# Nanobody variants against UPF0102 protein HMPREF1628_08040

The target is UPF0102 protein HMPREF1628_08040, from Actinomycetaceae.

Target sequence: MARTHRLGQVGEDLVAEYLTGLGWQILDRNYRRRGVELDIVARDPKRGIVFVEVKTRSARGAATAWESITEQKMRFLRRGAAVWLSEHERSGSVCMDAVVVKVRGSLADIEQRKGVL

Starting nanobody, numbered sequentially rather than by an antibody scheme: DVQLVESGGGLVQAGGSLRLSCAASGFTISTADTYWGRQAPGKGREWVSGITRNDQIIAYASSVKGRFTISRDNAKNTLYLQMNNLKPEDTALYYCAKVRVSGGRLLSYWGQGTQVTVSS

The predicted pose of the binder on its target:
Amino acid sequence: MARTHRLGQVGEDLVAEYLTGLGWQILDRNYRRRGVELDIVARDPKRGIVFVEVKTRSARGAATAWESITEQKMRFLRRGAAVWLSEHERSGSVCMDAVVVKVRGSLADIEQRKGVL
Amino acid sequence: DVQLVESGGGLVQAGGSLRLSCAASGFTISTADTYWGRQAPGKGREWVSGITRNDQIIAYASSVKGRFTISRDNAKNTLYLQMNNLKPEDTALYYCAKVRVSGGRLLSYWGQGTQVTVSS
């Protein structure tokens, strides 16, 4: 029986709850296709569909979390977003957010950056 | 039926403290992911603090960390938010919520809320 979740899984679950707390609707999680990997797809009442990248770090590693979102990563995420939109018969501009979860023992802090496209 | 009833709000001077309560019925609070949210007039909803099922993880928004403490009393089926060192920007309608899965989607049930007003 698992008493402790992997760091990334804990963070993603917390971000899903956090987004629901903002009034967002979770549309998809852990979407994987060939060459595509999306953490969370959600609907923001104000902006519509938002693709959310989740970064979970220990407190020690949190300072570098924002640096891991490179231009190359952003291209990969935009491609994945296009695949998701096509699969769900939708079109439109891609809206992407990033959320960093800093975990220390049983405590976590959540920080969101909107529109990181 | 799931029901969440918030209480304990009121008017308090800056620097003061309040303890909010959320009485839950229709489910066992210890087995659910629950959280406090707030909404000030003219602003969007803000997630404040949450506690996962079986008390495995407690999380706070950075704006309240160190000032607010979430807890729950499983015997009373009640969620709490202890708010210390209150600031005028904490003024909002505070509500508690339970996370629900419906049709493959993750949604929240909210109570009606309790008003907190912090005067300068």
């Amino acid at each position: 029986m698992a008493r402790t979740h992997r760091l990334g899984q804990v963070g993603e679950d917390l971000v899903a709850e956090y987004l629901t707390g903002l009034g967002w609707q979770i549309l998809d999680r852990n979407y994987r296709r060939r060459g595509v990997e999306l953490d969370i797809v959600a609907r923001d009442p104000k902006r519509g569909i938002v693709f959310v990248e989740v970064k979970t770090r220990s407190a020690r590693g949190a300072a570098t979390a924002w640096e891991s979102i490179t231009e190359q990563k952003m291209r990969f995420l935009r491609r994945g977003a296009a695949v998701w939109l096509s699969e769900h018969e939708r079109s439109g501009s891609v809206c992407m957010d990033a959320v960093v979860v800093k975990v220390r023992g049983s405590l976590a802090d959540i920080e969101q950056r909107k529109g990181v496209l | 039926d799931v029901q969440l009833v918030e209480s304990g709000g009121g008017l308090v001077q800056a620097g003061g403290s309040l303890r909010l309560s959320c009485a839950a019925s229709g489910f066992t609070i210890s087995t659910a992911d629950t959280y406090w949210g707030r909404q000030a007039p003219g602003k969007g909803r803000e997630w404040v603090s949450g506690i996962t099922r079986n008390d495995q993880i407690i999380a706070y928004a950075s704006s309240v960390k160190g000032r607010f403490t979430i807890s729950r009393d499983n015997a009373k089926n009640t969620l709490y938010l202890q708010m210390n060192n209150l600031k005028p920007e904490d003024t909002a309608l505070y509500y508690c919520a339970k996370v629900r899965v419906s049709g493959g989607r993750l949604l929240s049930y909210w109570g009606q809320g309790t008003q907190v007003t912090v005067s300068s």

Nothing here rests on measurement; every structure and outcome is a prediction.

## Candidate 1: Ser108 to Thr

Changing Ser108 to Thr in the binder's CDR3 leaves predicted binding about the same. Either side chain only grazes target Thr20, and a new hydrogen bond from binder Tyr35 to that threonine brings no evident benefit. The starting design remains the template, the best design so far.

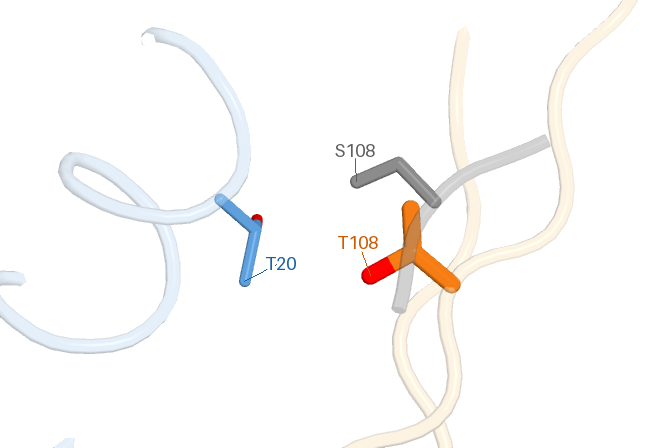
Ser108 to Thr beside target Thr20, with the old side chain gray, the new one orange and the target blue. These views use one predicted model apiece and draw its polar contacts as dashes; the text counts only contacts that most of the models share.

## Candidate 2: Arg105 to Thr, Ser108 to Gln

Two CDR3 edits, Arg105 to Thr and Ser108 to Gln, make little difference to predicted binding. Gln108 rests against target Thr20, while position 105 loses its faint contact with target Ile26 and Leu27. Neither edit is kept.

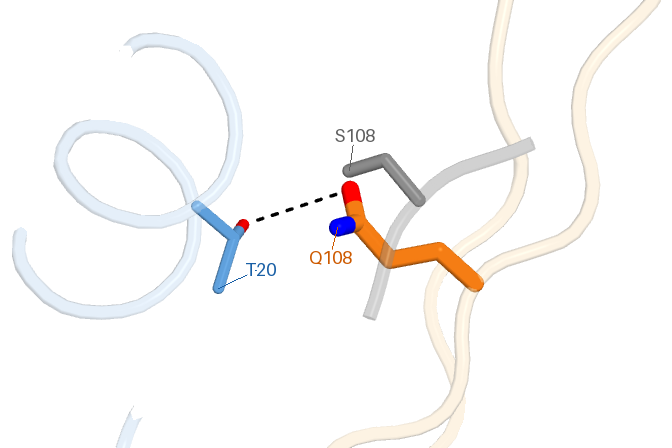
Ser108 to Gln beside target Thr20.

## Candidate 3: Ile57 to Arg

Ile57 to Arg, in CDR2, is predicted to weaken binding. The template's isoleucine lies against target Val10, Leu14 and Ser106, whereas the variant cannot be placed reliably. A charged side chain probably suits this largely nonpolar patch poorly, and Ile57 stays.

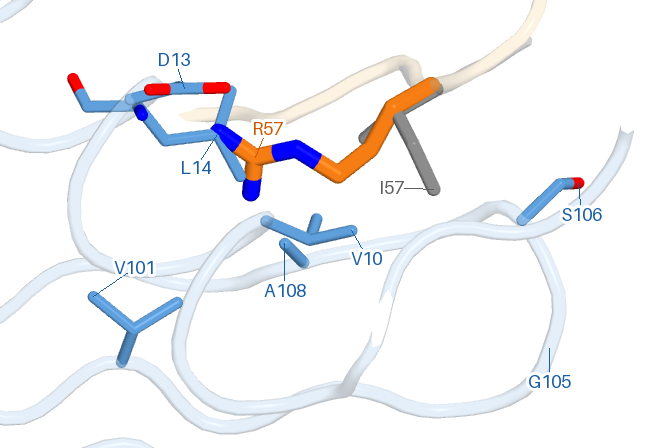
Ile57 to Arg laid onto the template's pose, near target Val10, Asp13, Leu14 and Ser106.

## Candidate 4: Asp33 to His

With Asp33 to His in CDR1, predicted binding is essentially unchanged. Aspartate sits near the like charge of target Glu17; histidine removes that pairing but hardly reaches the glutamate. The repulsion seems to cost little, and the template stands.

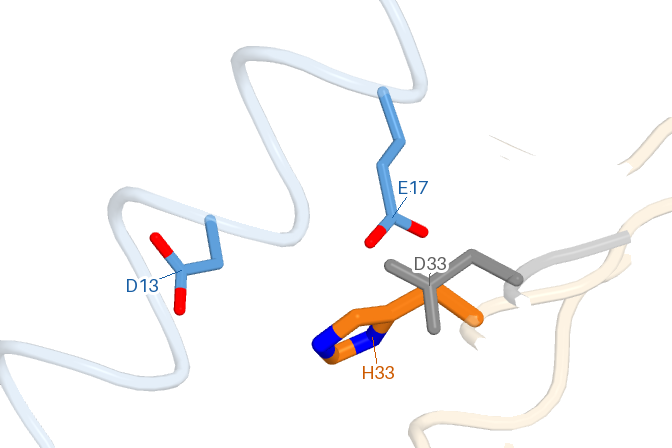
Asp33 to His with target Asp13 and Glu17.

## Candidate 5: Tyr35 to Arg

Predicted binding is weaker after Tyr35 to Arg in CDR1. The tyrosine covers Glu17 and Gly21 on a target helix, and with arginine the binding geometry becomes uncertain. A flat ring over the small glycine may matter more than a charge complementary to Glu17. Tyr35 is retained.

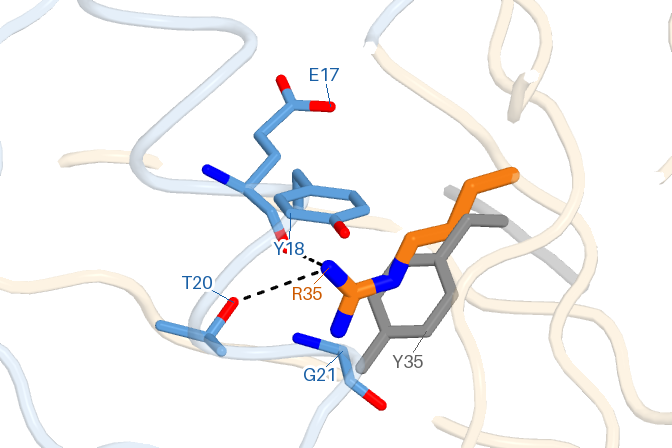
Tyr35 to Arg with target Glu17, Tyr18, Thr20 and Gly21.

## Candidate 6: Ile58 to Leu

The CDR2 edit Ile58 to Leu weakens predicted binding and is dropped. Ile58 makes backbone-to-backbone hydrogen bonds with target Ser106 and Ala108 and leans on target Leu107; the variant has no dependable placement. Isoleucine's beta branching favors an extended backbone, which may support this strand-like pairing.

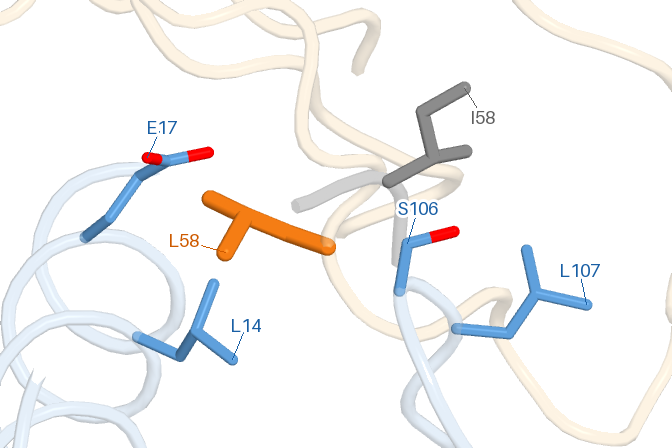
Ile58 to Leu laid onto the template's pose, with target Leu14, Glu17, Ser106 and Leu107.

## Candidate 7: Gly50 to Asn

Gly50 to Asn, also in CDR2, gives weaker predicted binding. Glycine just brushes target Glu17, and the asparagine variant's position on the target is unresolved. There may be too little room for the added side chain, so the template keeps glycine.

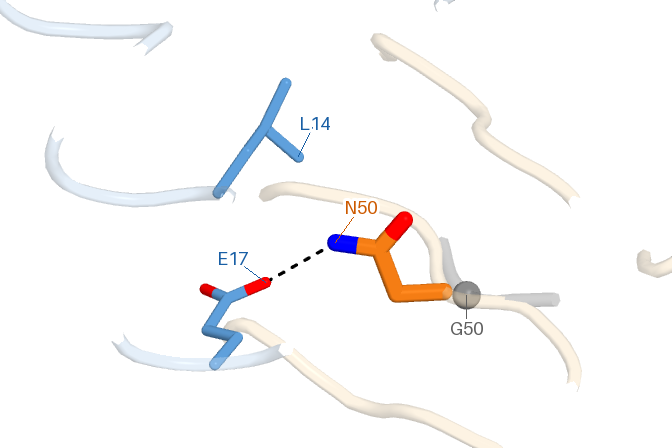
Gly50 to Asn with target Leu14 and Glu17.

## Candidate 8: Val101 to Gln

Val101 to Gln, in the binder's CDR3, is predicted to strengthen binding. Neither residue holds a consistent target contact, and binder Ile57 loses its packing against target Leu14, so the contacts do not explain the gain. This candidate becomes the template.

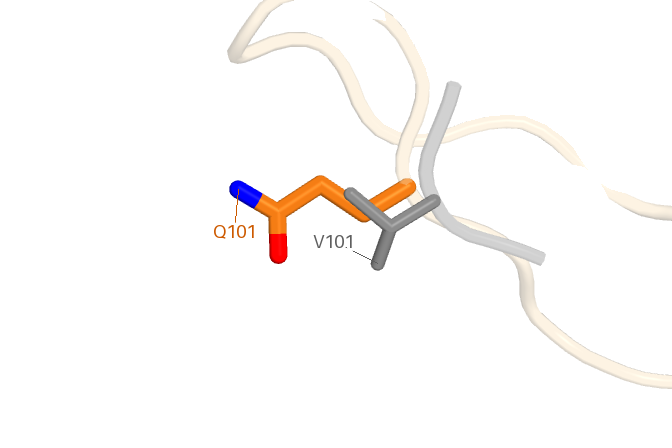
Val101 to Gln, with no target residue close enough to draw.

## Candidate 9: Val99 to Ile, Arg100 to Asp

Predicted binding is stronger with Val99 to Ile and Arg100 to Asp in CDR3. The larger Ile99 keeps valine's contact with target Glu17 and also reaches target Thr20. Position 100 has no lasting target contact before or after, while binder Arg53 gains a salt bridge to target Asp13. Both new contacts may help, but the edits' contributions cannot be separated. Both enter the template.

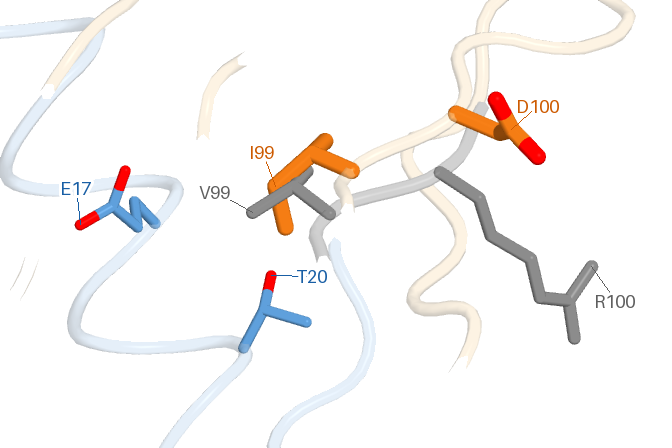
Val99 to Ile and Arg100 to Asp, with target Glu17 and Thr20.

## Candidate 10: Ser108 to Ala

Ser108 to Ala is predicted to weaken binding. The light touch on target Thr20 disappears, as do binder Arg53's salt bridge to target Asp13 and binder Ala59's contact with target Ile110. These indirect losses may outweigh a new hydrogen bond from binder Tyr35 to target Thr20. Serine stays.

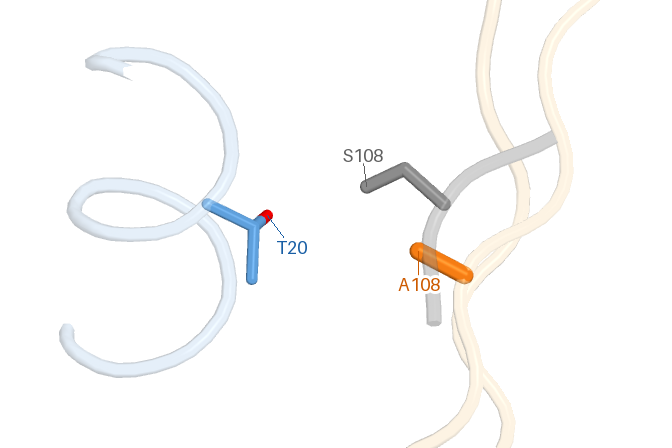
Ser108 to Ala beside target Thr20.

## Candidate 11: Tyr35 to Asp

After Tyr35 to Asp, predicted binding is far weaker. The ring's contacts with target Glu17 and Gly21 give way to an ill-defined complex. As with arginine, losing the aromatic surface is a likely cause, here perhaps compounded by a negative charge beside Glu17. The edit is discarded.

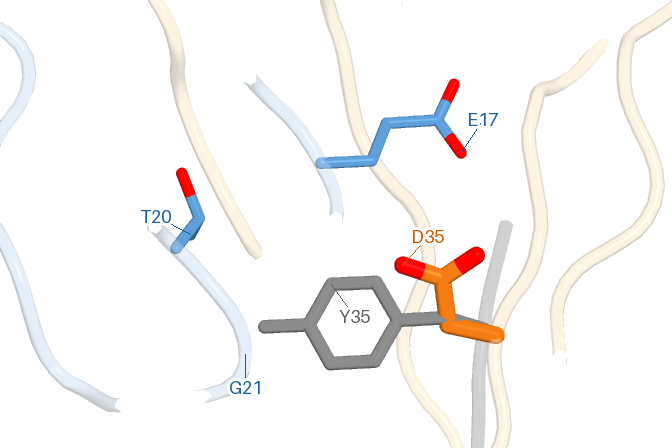
Tyr35 to Asp with target Glu17, Thr20 and Gly21.

## Candidate 12: Gln56 to Gly, Ile57 to Arg

Combining Gln56 to Gly with Ile57 to Arg in CDR2 greatly weakens predicted binding. In the template, Gln56 skims target Val10 and Ser106 and Ile57 presses against both; the variant finds no convincing orientation. Arginine was already unfavorable alone, but the template has since changed, so glycine's share is unclear. Neither is kept.

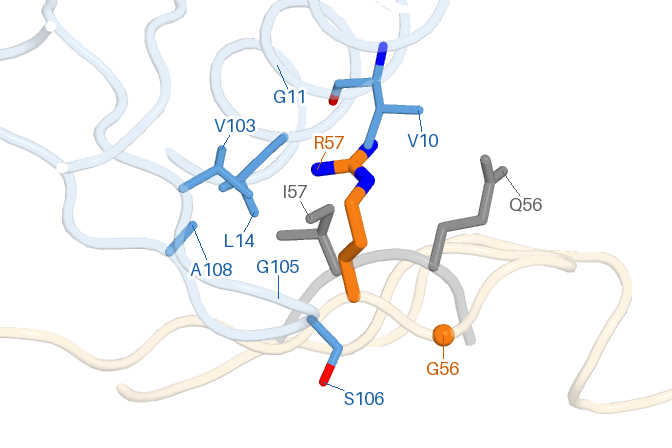
Gln56 to Gly and Ile57 to Arg laid onto the template's pose, near target Val10, Leu14 and Ser106.

## Candidate 13: Thr52 to Leu

With Thr52 to Leu in CDR2, predicted binding is far stronger. Threonine scarcely reaches target Val10 and Leu14, whereas leucine settles against both, probably filling out a hydrophobic patch on the helix. Binder Ile57 also regains target Leu14, binder Thr34 adds a backbone hydrogen bond to target Glu17, and binder Asp33 no longer lies close to that glutamate. This becomes the template.

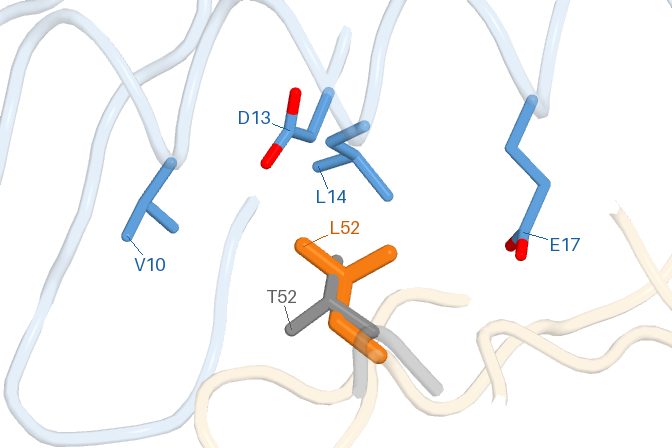
Thr52 to Leu with target Val10, Asp13, Leu14 and Glu17.

## Candidate 14: Ile57 to Asn, Ser108 to Leu

Ile57 to Asn together with Ser108 to Leu is predicted to weaken binding sharply. The template's Ile57 nestles among target Val10, Leu14, Val103, Ser106, Leu107 and Ala108, while its Ser108 only grazes target Thr20. The variant cannot be positioned with confidence. A polar amide in the nonpolar cluster is a plausible cause, though neither edit is tested alone. The template stands.

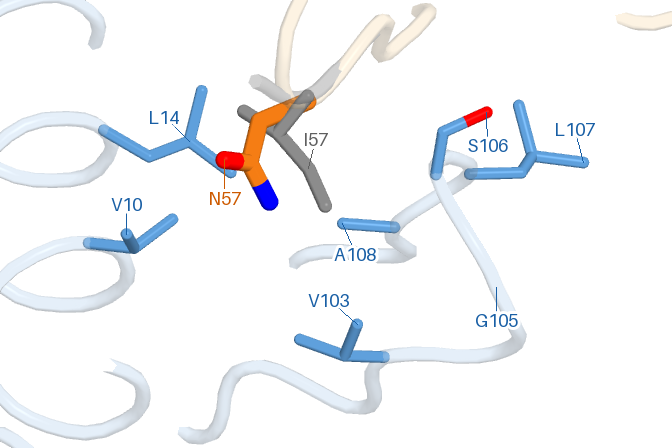
Ile57 to Asn laid onto the template's pose, among target Val10, Leu14, Val103, Ser106, Leu107 and Ala108.

## Candidate 15: Thr34 to His, Ala59 to Tyr

Thr34 to His in CDR1 and Ala59 to Tyr in CDR2 make predicted binding much weaker. Thr34 has a backbone hydrogen bond to target Glu17, and Ala59 fits against target Leu14 and Ala108; the variant's contacts are uncertain. Tyrosine may be too bulky for alanine's space, but this pair alone cannot assign the loss. Both edits are dropped.

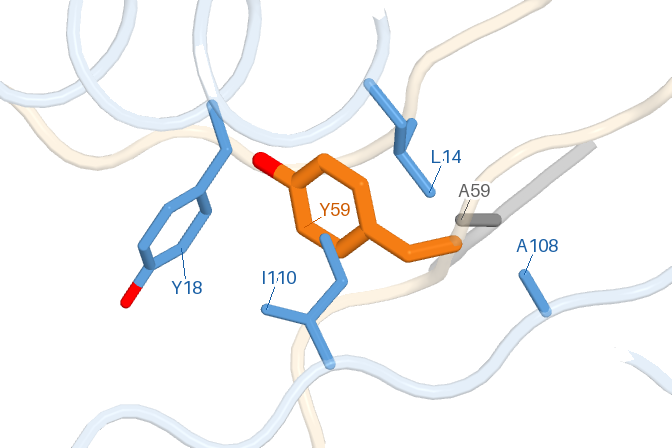
Ala59 to Tyr laid onto the template's pose, with target Leu14, Tyr18, Ala108 and Ile110.

## Candidate 16: Gly104 to Glu, Leu106 to Asp

Predicted binding holds roughly steady with Gly104 to Glu and Leu106 to Asp in CDR3. Position 104 has no persistent target contact either way, and Asp106 meets target Ile26 as leucine does. This stretch appears tolerant of negative charge, but the template is unchanged.

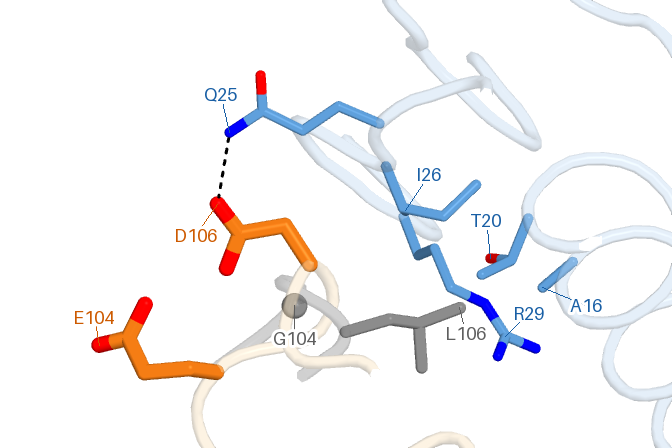
Gly104 to Glu and Leu106 to Asp, with target Ala16, Thr20, Gln25, Ile26 and Arg29.

## Candidate 17: Thr34 to His, Ser108 to Glu

Pairing Thr34 to His with Ser108 to Glu leaves predicted binding much as it was. His34 keeps the backbone hydrogen bond to target Glu17, and Glu108 rests on target Thr20. Histidine's acceptance here suggests that Ala59 to Tyr drives the loss in candidate 15. Neither edit is carried forward.

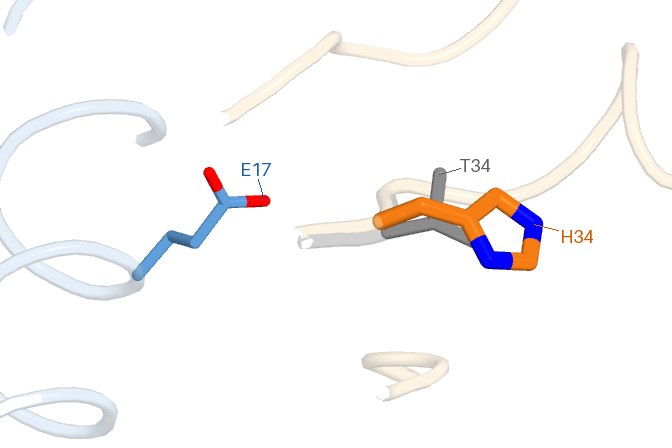
Thr34 to His beside target Glu17.

## The final design

The best design is candidate 13, which carries Thr52 to Leu, Val99 to Ile, Arg100 to Asp and Val101 to Gln. Its predicted binding is far stronger than the starting design's, and its interface is modelled with confidence.

Final sequence: DVQLVESGGGLVQAGGSLRLSCAASGFTISTADTYWGRQAPGKGREWVSGILRNDQIIAYASSVKGRFTISRDNAKNTLYLQMNNLKPEDTALYYCAKIDQSGGRLLSYWGQGTQVTVSS

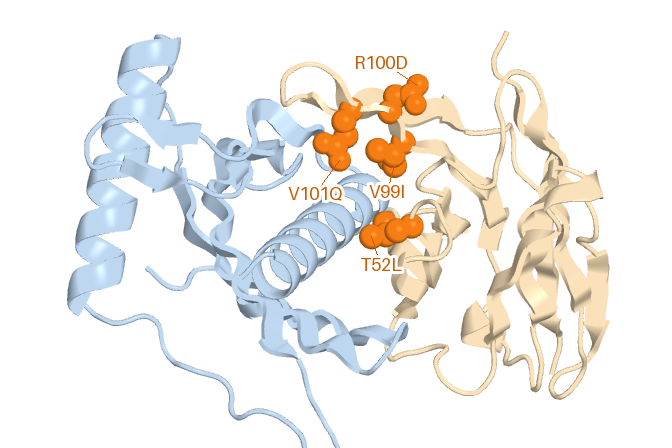
The final complex, with the target pale blue, the binder pale orange and side chains that differ from the start as orange spheres.

## What this target wants from a binder

The predictions favor a hydrophobic CDR2 surface, with Leu52 and Ile57 covering target Val10 and Leu14. Beside them, they prefer beta-branched Ile58, whose backbone pairs with target Ser106 and Ala108, and small residues at binder position 50 and probably 59. Further along the target helix, aromatic binder Tyr35 covers target Glu17 and Gly21, as does the untested framework Trp47, and binder Ile99 meets target Glu17 and Thr20.

Polar contacts complete the final model: binder Arg53 and Lys65 form salt bridges with target Asp13 and Asp109, respectively. Binder Gln101 hydrogen bonds to target Arg29, a contact not seen when that edit is introduced.

The predictions disfavor arginine and probably asparagine at binder position 57, a charged replacement for Tyr35, leucine at 58, and added bulk at 50 and likely 59. Binder positions 33, 34 and 104 to 106 tolerate the substitutions tried without evident gain, while position 108 accepts several polar side chains but fares worse with alanine.